# Substitutions in an antibody Fv against a WGR domain-containing protein

Target, a WGR domain-containing protein from Pseudomonadota: MGEKMRLDFRSSGRGYVLELNQDLLGDYVLRRHWFGLTNRKGGMKQQVFAEEEDAMREVARIERSRMRHGYQLK

Starting Fv (heavy chain H: and light chain L:, each numbered sequentially): VH: EVQLVQSGAEVKKPGSSVKVSCKASGGAFIVAIISWVRQAPGQGLEWMGVIFVFISATNYAQKFQGRVTITADESTSTAYMELSSLRSEDTAVYYCARNSPFKNSEPSWGQGTLVTVSS VL: NFMLTQPHSVSESPGKTVTISCTRSSGSIIRRYLQWYQQRPGSAPTTVIYEGSKRASGVPDRFSGSIDSSSNSASLTISGLKTEDEADYYCQSSDYSNMIWVFGGGTKLTVL

The predicted pose of the binder on its target:
Amino acid sequence: MGEKMRLDFRSSGRGYVLELNQDLLGDYVLRRHWFGLTNRKGGMKQQVFAEEEDAMREVARIERSRMRHGYQLK
Amino acid sequence: EVQLVQSGAEVKKPGSSVKVSCKASGGAFIVAIISWVRQAPGQGLEWMGVIFVFISATNYAQKFQGRVTITADESTSTAYMELSSLRSEDTAVYYCARNSPFKNSEPSWGQGTLVTVSS
Amino acid sequence: NFMLTQPHSVSESPGKTVTISCTRSSGSIIRRYLQWYQQRPGSAPTTVIYEGSKRASGVPDRFSGSIDSSSNSASLTISGLKTEDEADYYCQSSDYSNMIWVFGGGTKLTVL
């Protein structure tokens, strides 16, 4: 089992969590979910990558998008 | 295999700044975690700071907070360390070291850059 | 932050075995984040052990690393000592939660 990487983003009233791990097959599994801090609205998405570089490029894209939407990494 | 090649030796006057480069080859730069470490003559290894390239996040040792800036440029696969307000005690060899979260977790070291601060 | 404590120096004869200790001051020592570096005079450090016990590429199997949870320490063991093993050795641990690296003070190994 690979080590899990976790990024936790917060904005006013909302959260966004991004997790990356390596599964038993050697694939990189990127899970992300978002939620309201004061309501139950939210969602999740999972992506699978064969290469670490491709997974990290998606992590970078998500981080930039969250910053543009007023989230802070915490 | 990851290789790190640093910029050449520098001689600086007190009060000036130095910017040392660290060019990486082999392996994807976006996944890199790059630390800067220095070693004064006859002394041990002293950690200065780190950059996580994929999110451009940095953290600096308290001793260097406010004087050090670490950056990275993916288009050239190069990390930089800039140290300002130089003093004679900043005379040291400056190293970059790199690993990544999953693949290539074995740290690789640059060859070192001698920075001499003298009047 | 935590500290990593190493002996200042160790010495041993060629062909013998030496062990260099690295004790963590607070918090548990974590095998996955623990490295050992070798530095010969005038040279850059090179990795000999990473993730507590994995040998770096090209490192002979007479180098080994281990963790002792009860003493909160790591050990670098070098068997069959050779004169080329004479160097400074550093342990280092990462703390990914705080985004820091911590180095031990280094150990000078003399082979005589």

All structures and effects below come from computational predictions, not from measurements.

(1) The H:I30→V/H:I55→L variant should bind less tightly than the starting design. Originally, H:I30 lies against target helix residues E53, M56 and R57, and H:I55 meets target L7 and E63. Valine shortens one side chain and leucine moves the branch point of the other. The variant cannot be placed reliably on the target, so the cause is unresolved, and neither substitution is kept.

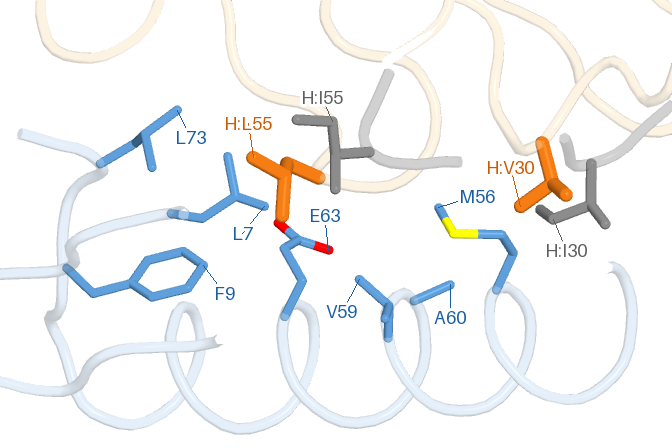
H:I30→V/H:I55→L near target L7, M56 and E63, with old side chains gray, new ones orange and target residues blue. Each close-up shows one of several predicted models, with close polar atoms joined by dashes; a bond that most other predictions lack is treated as absent in the text.

(2) The binder receives H:F54→I/H:S100→N, and the predicted outcome is a decline in binding. The H:F54 ring covers a hydrophobic patch of target M5, M56 and V59, while H:S100 only grazes target E52. Isoleucine may cover that patch less well, but the new contacts are uncertain and the two effects cannot be separated. The starting design remains the running best.

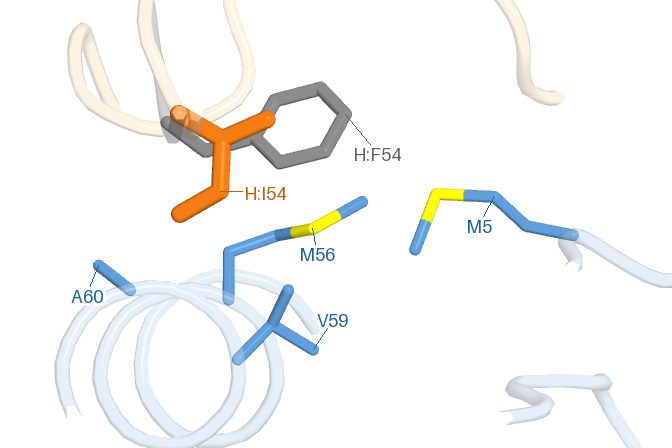
H:F54→I, overlaid on the earlier pose, with target M5, M56 and V59.

(3) With H:P101→I/L:Y33→N in the binder, predicted affinity falls. H:P101 rests on target M56, whereas L:Y33 has no consistent target contact. Replacing the rigid proline could reshape CDR-H3, although no dependable model of the complex shows this and the light-chain substitution may also contribute. Both are dropped.

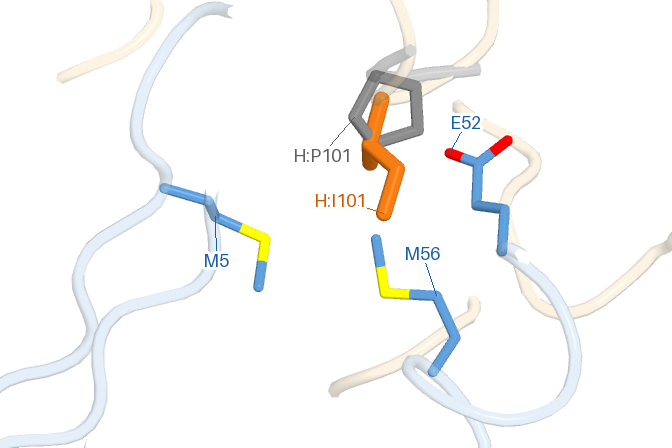
H:P101→I, overlaid on the earlier pose, with target M5, E52 and M56.

(4) Introduced into the running best, L:R32→K produces essentially no change in computed binding. Arginine and lysine at this CDR-L1 position both lie against target E3 and form a salt bridge with it, suggesting that either positive group serves. Arginine is retained.

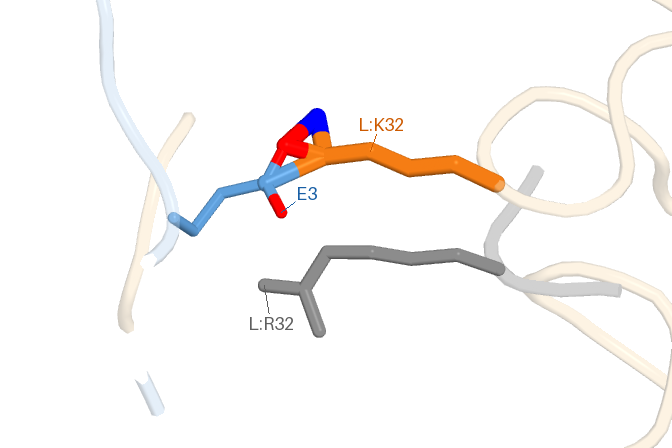
L:R32→K beside target E3.

(5) The H:S100→T variant should bind about as well as the running best. Threonine keeps the hydroxyl and adds a methyl group, but like serine it only brushes target E52. The substitution is not adopted here.

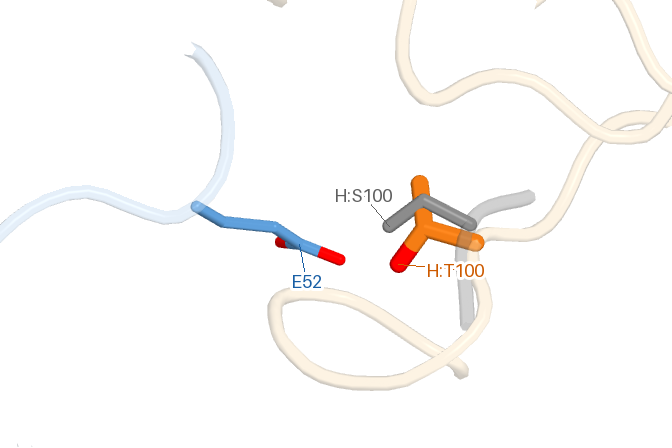
H:S100→T beside target E52.

(6) CDR-H3 receives H:P101→W/H:N104→P, and the predicted outcome is an improvement. Where proline contacted target M56, H:W101 lies against target M5 and hydrogen-bonds to the backbone of target E3. H:104 has no consistent target contact before or after. Elsewhere, H:I55 loses target L7, and H:K103 loses its salt bridge to target E51 and its backbone hydrogen bond to target E52. The indole, offering both a broad surface and a hydrogen-bond donor, plausibly outweighs these losses, though H:P104 may help by stiffening the loop. This variant becomes the running best.

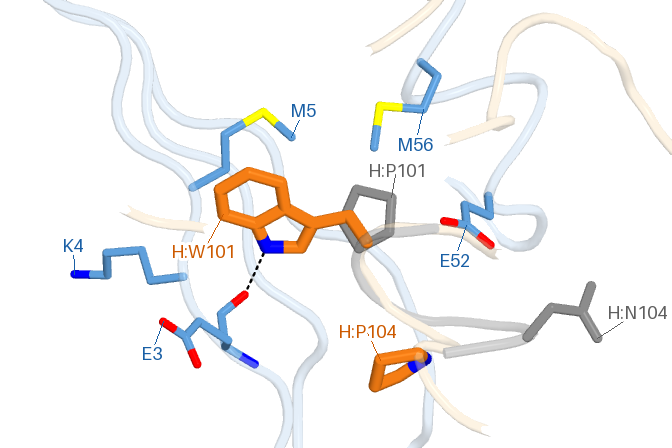
H:P101→W/H:N104→P with target E3, K4, M5, E52 and M56.

(7) When H:I30→V/H:V31→I is put into the binder, modelled affinity falls. H:V30 keeps the contact with target R57. H:I31 still meets target E52 and M56 but loses E53, which valine reached. L:R32 gains a hydrogen bond to the target M1 backbone and a contact with target G2, apparently without compensating. CDR-H1 may fit the helix less closely, and the pair is discarded.

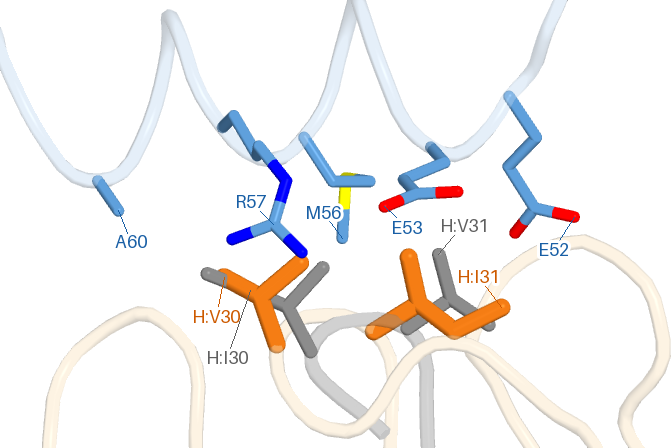
H:I30→V/H:V31→I with target E52, E53, M56 and R57.

(8) In the running best, H:F102→Y produces a large loss in predicted binding. The phenylalanine sits among target strand residues L20, N21 and Y28, helix residues E52 and M56, and loop residue E3. Tyrosine adds only a hydroxyl, yet the variant has no reliable bound arrangement. The site probably lacks room or a hydrogen-bond partner for that group, and H:F102 stays.

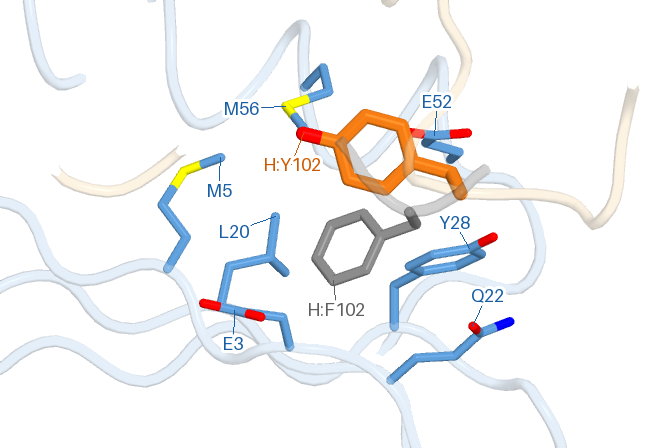
H:F102→Y, overlaid on the earlier pose, among target L20, Q22, Y28, E52 and M56.

(9) The H:I30→E/H:V31→L variant is expected to bind far less tightly than the running best. H:I30 contacts target R57, and H:V31 fits against target E52, E53 and M56. Glutamate could in principle pair with that arginine, but it also brings negative charge near the target's E53, and leucine may be too long for the valine site. The modelled complex is too uncertain to distinguish these explanations. Neither substitution is kept.

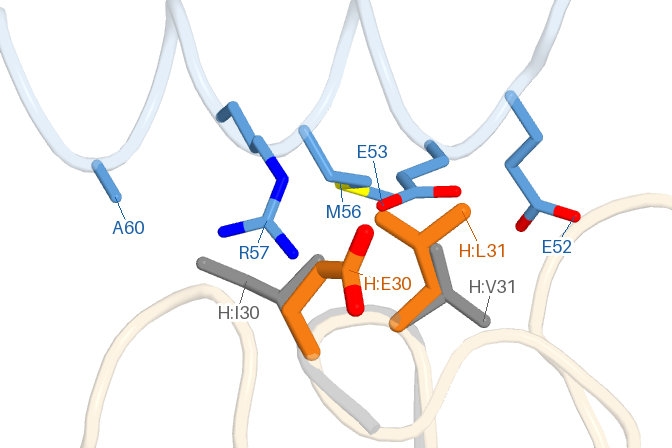
H:I30→E/H:V31→L, overlaid on the earlier pose, with target E52, E53, M56 and R57.

(10) The binder is changed by H:W101→Y/H:K103→M, and the computed outcome is a steep decline. Tyrosine may be unable to reproduce the tryptophan's hydrogen bond to the target E3 backbone and its contact with target M5. H:K103 only skims target Y28 and E52, but methionine removes a positive charge near an acidic surface. Either could matter, since the new contacts cannot be established, and the running best stands.

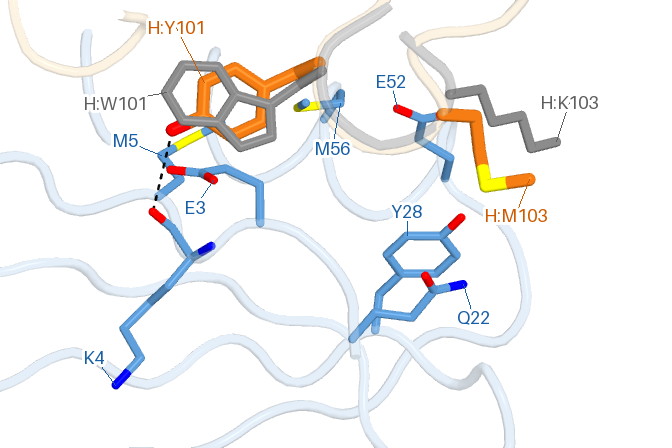
H:W101→Y/H:K103→M with target E3, M5, Y28 and E52.

(11) With H:I30→P/L:R32→L in place, predicted affinity falls sharply. Beforehand, H:I30 leans on target R57, and L:R32 makes only marginal contact with target M1. Proline may distort the CDR-H1 backbone beside the helix, but no trustworthy complex emerges and a role for leucine is not excluded. Both are dropped.

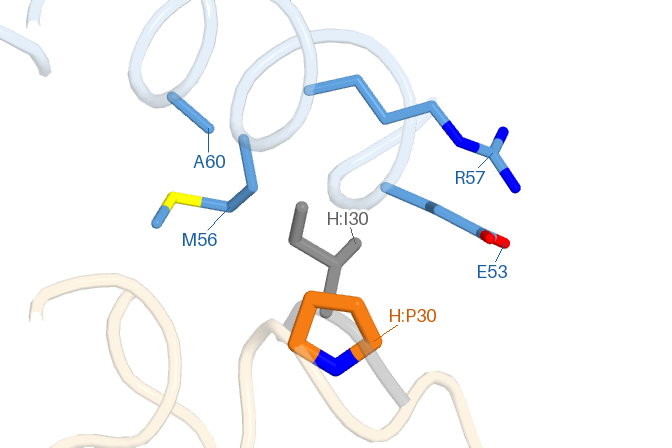
H:I30→P with target E53, M56, R57 and A60.

(12) Introduced into the running best, H:V31→K/L:S97→N produces a large loss in modelled binding. H:V31 contacts target E52, E53 and M56, while L:S97 has no stable partner on the target. Lysine would complement the glutamates in charge, but its length may not suit a site filled by compact valine. The variant's position on the target is undetermined, and it is not carried forward.

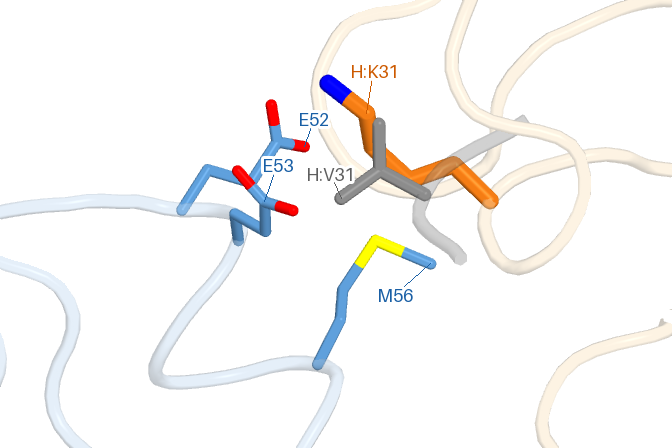
H:V31→K with target E52, E53 and M56.

(13) The H:S100→T variant, now made alongside H:W101 and H:P104, is predicted to bind more tightly than the running best. Threonine, like serine, hardly reaches target E52, so its own contacts do not explain the gain. Elsewhere, H:I55 regains target L7. Since the same substitution is neutral in variant 5, its benefit may depend on the shape of the altered CDR-H3. H:T100 joins the running best.

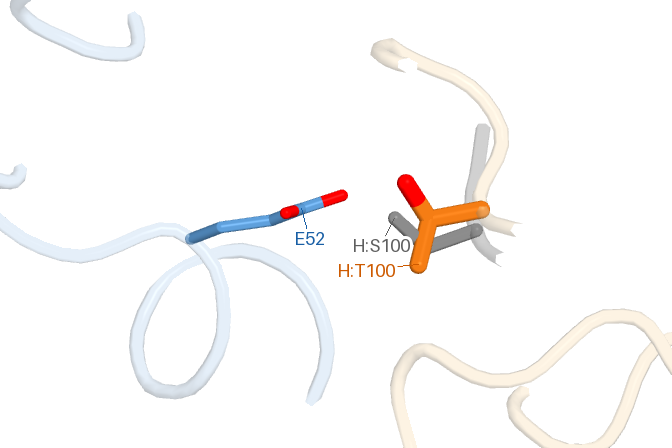
H:S100→T next to target E52.

(14) The single substitution H:V31→Y is made, and the expected outcome is a severe decline in binding. No credible bound structure results, but the large ring probably cannot fit where valine meets target E52, E53 and M56. This agrees with the paired variants carrying isoleucine, leucine or lysine here, all larger than valine. H:V31 is retained.

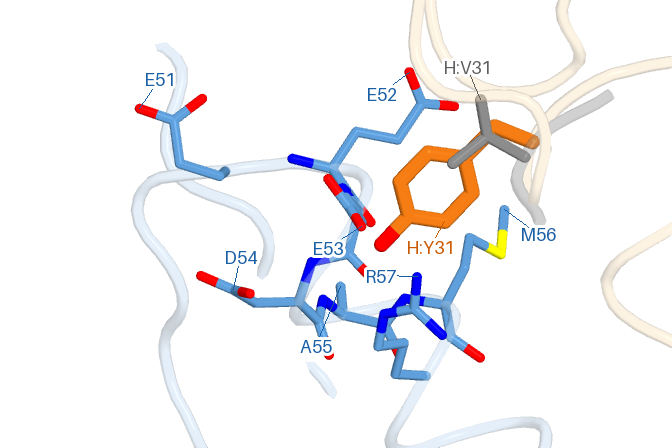
H:V31→Y, overlaid on the earlier pose, with target E51 through R57.

(15) When L:R32→S/L:Y96→F is put into the binder, predicted affinity rises. L:S32 gives up the arginine's hydrogen bond to the target M1 backbone and makes no consistent contact. L:F96 lightly touches target E3, whereas tyrosine had no stable contact, and H:I55 again loses target L7. These contacts do not account for the gain, and neither substitution can be credited alone. Both are carried forward.

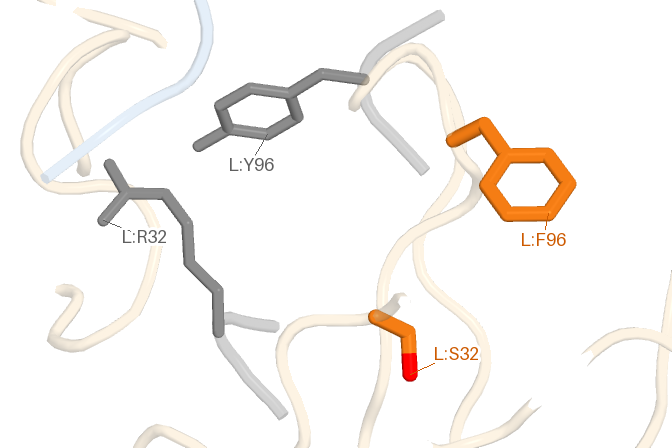
L:R32→S/L:Y96→F, with the old binder overlaid on the new pose and no target residue close enough to draw.

The best design overall is variant 15: VH: EVQLVQSGAEVKKPGSSVKVSCKASGGAFIVAIISWVRQAPGQGLEWMGVIFVFISATNYAQKFQGRVTITADESTSTAYMELSSLRSEDTAVYYCARNTWFKPSEPSWGQGTLVTVSS VL: NFMLTQPHSVSESPGKTVTISCTRSSGSIIRSYLQWYQQRPGSAPTTVIYEGSKRASGVPDRFSGSIDSSSNSASLTISGLKTEDEADYYCQSSDFSNMIWVFGGGTKLTVL

It carries H:S100→T/H:P101→W/H:N104→P/L:R32→S/L:Y96→F and is predicted to bind far better than the starting design, although its interface is modelled with only moderate confidence.

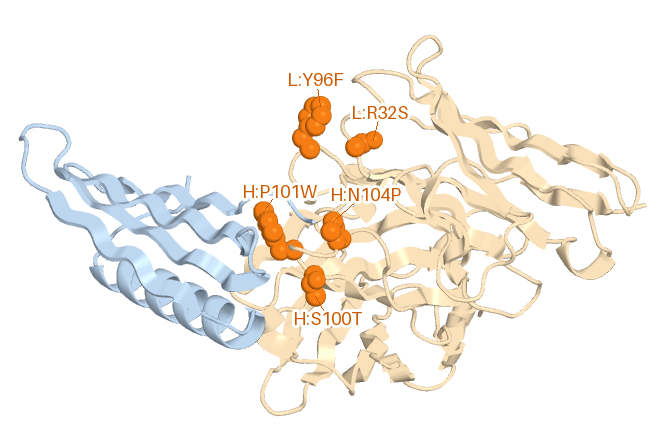
The final complex, with the target pale blue, the binder pale orange and side chains that differ from the start as orange spheres.

The predictions favor a binder that lays closely fitting hydrophobic side chains along the target helix. H:A28, H:I30 and H:V31 together cover target E52, E53, M56 and R57, the aromatic H:F54 covers target M5, M56 and V59, and H:I55 meets target E63. The acidic framework residue H:E74 adds a salt bridge to target R57.

In CDR-H3, they favor tryptophan at H:101, which hydrogen-bonds to the target E3 backbone and lies against K4 and M5, and phenylalanine at H:102, which contacts target L20, N21, Q22, Y28 and E52 and pairs backbone to backbone with target G2. H:T100 and H:P104 may support this loop indirectly. The light chain contributes mainly L:Y33 against target E3, and a positive charge at L:32 appears dispensable, at least alongside L:F96.

The clearest things to avoid are a hydroxyl on the H:F102 ring and added bulk at H:31. Paired substitutions also argue, less directly, against replacing H:I30, H:F54 or H:W101. At H:30 and H:31, shape appears to matter more for predicted binding than matching the target's nearby charges.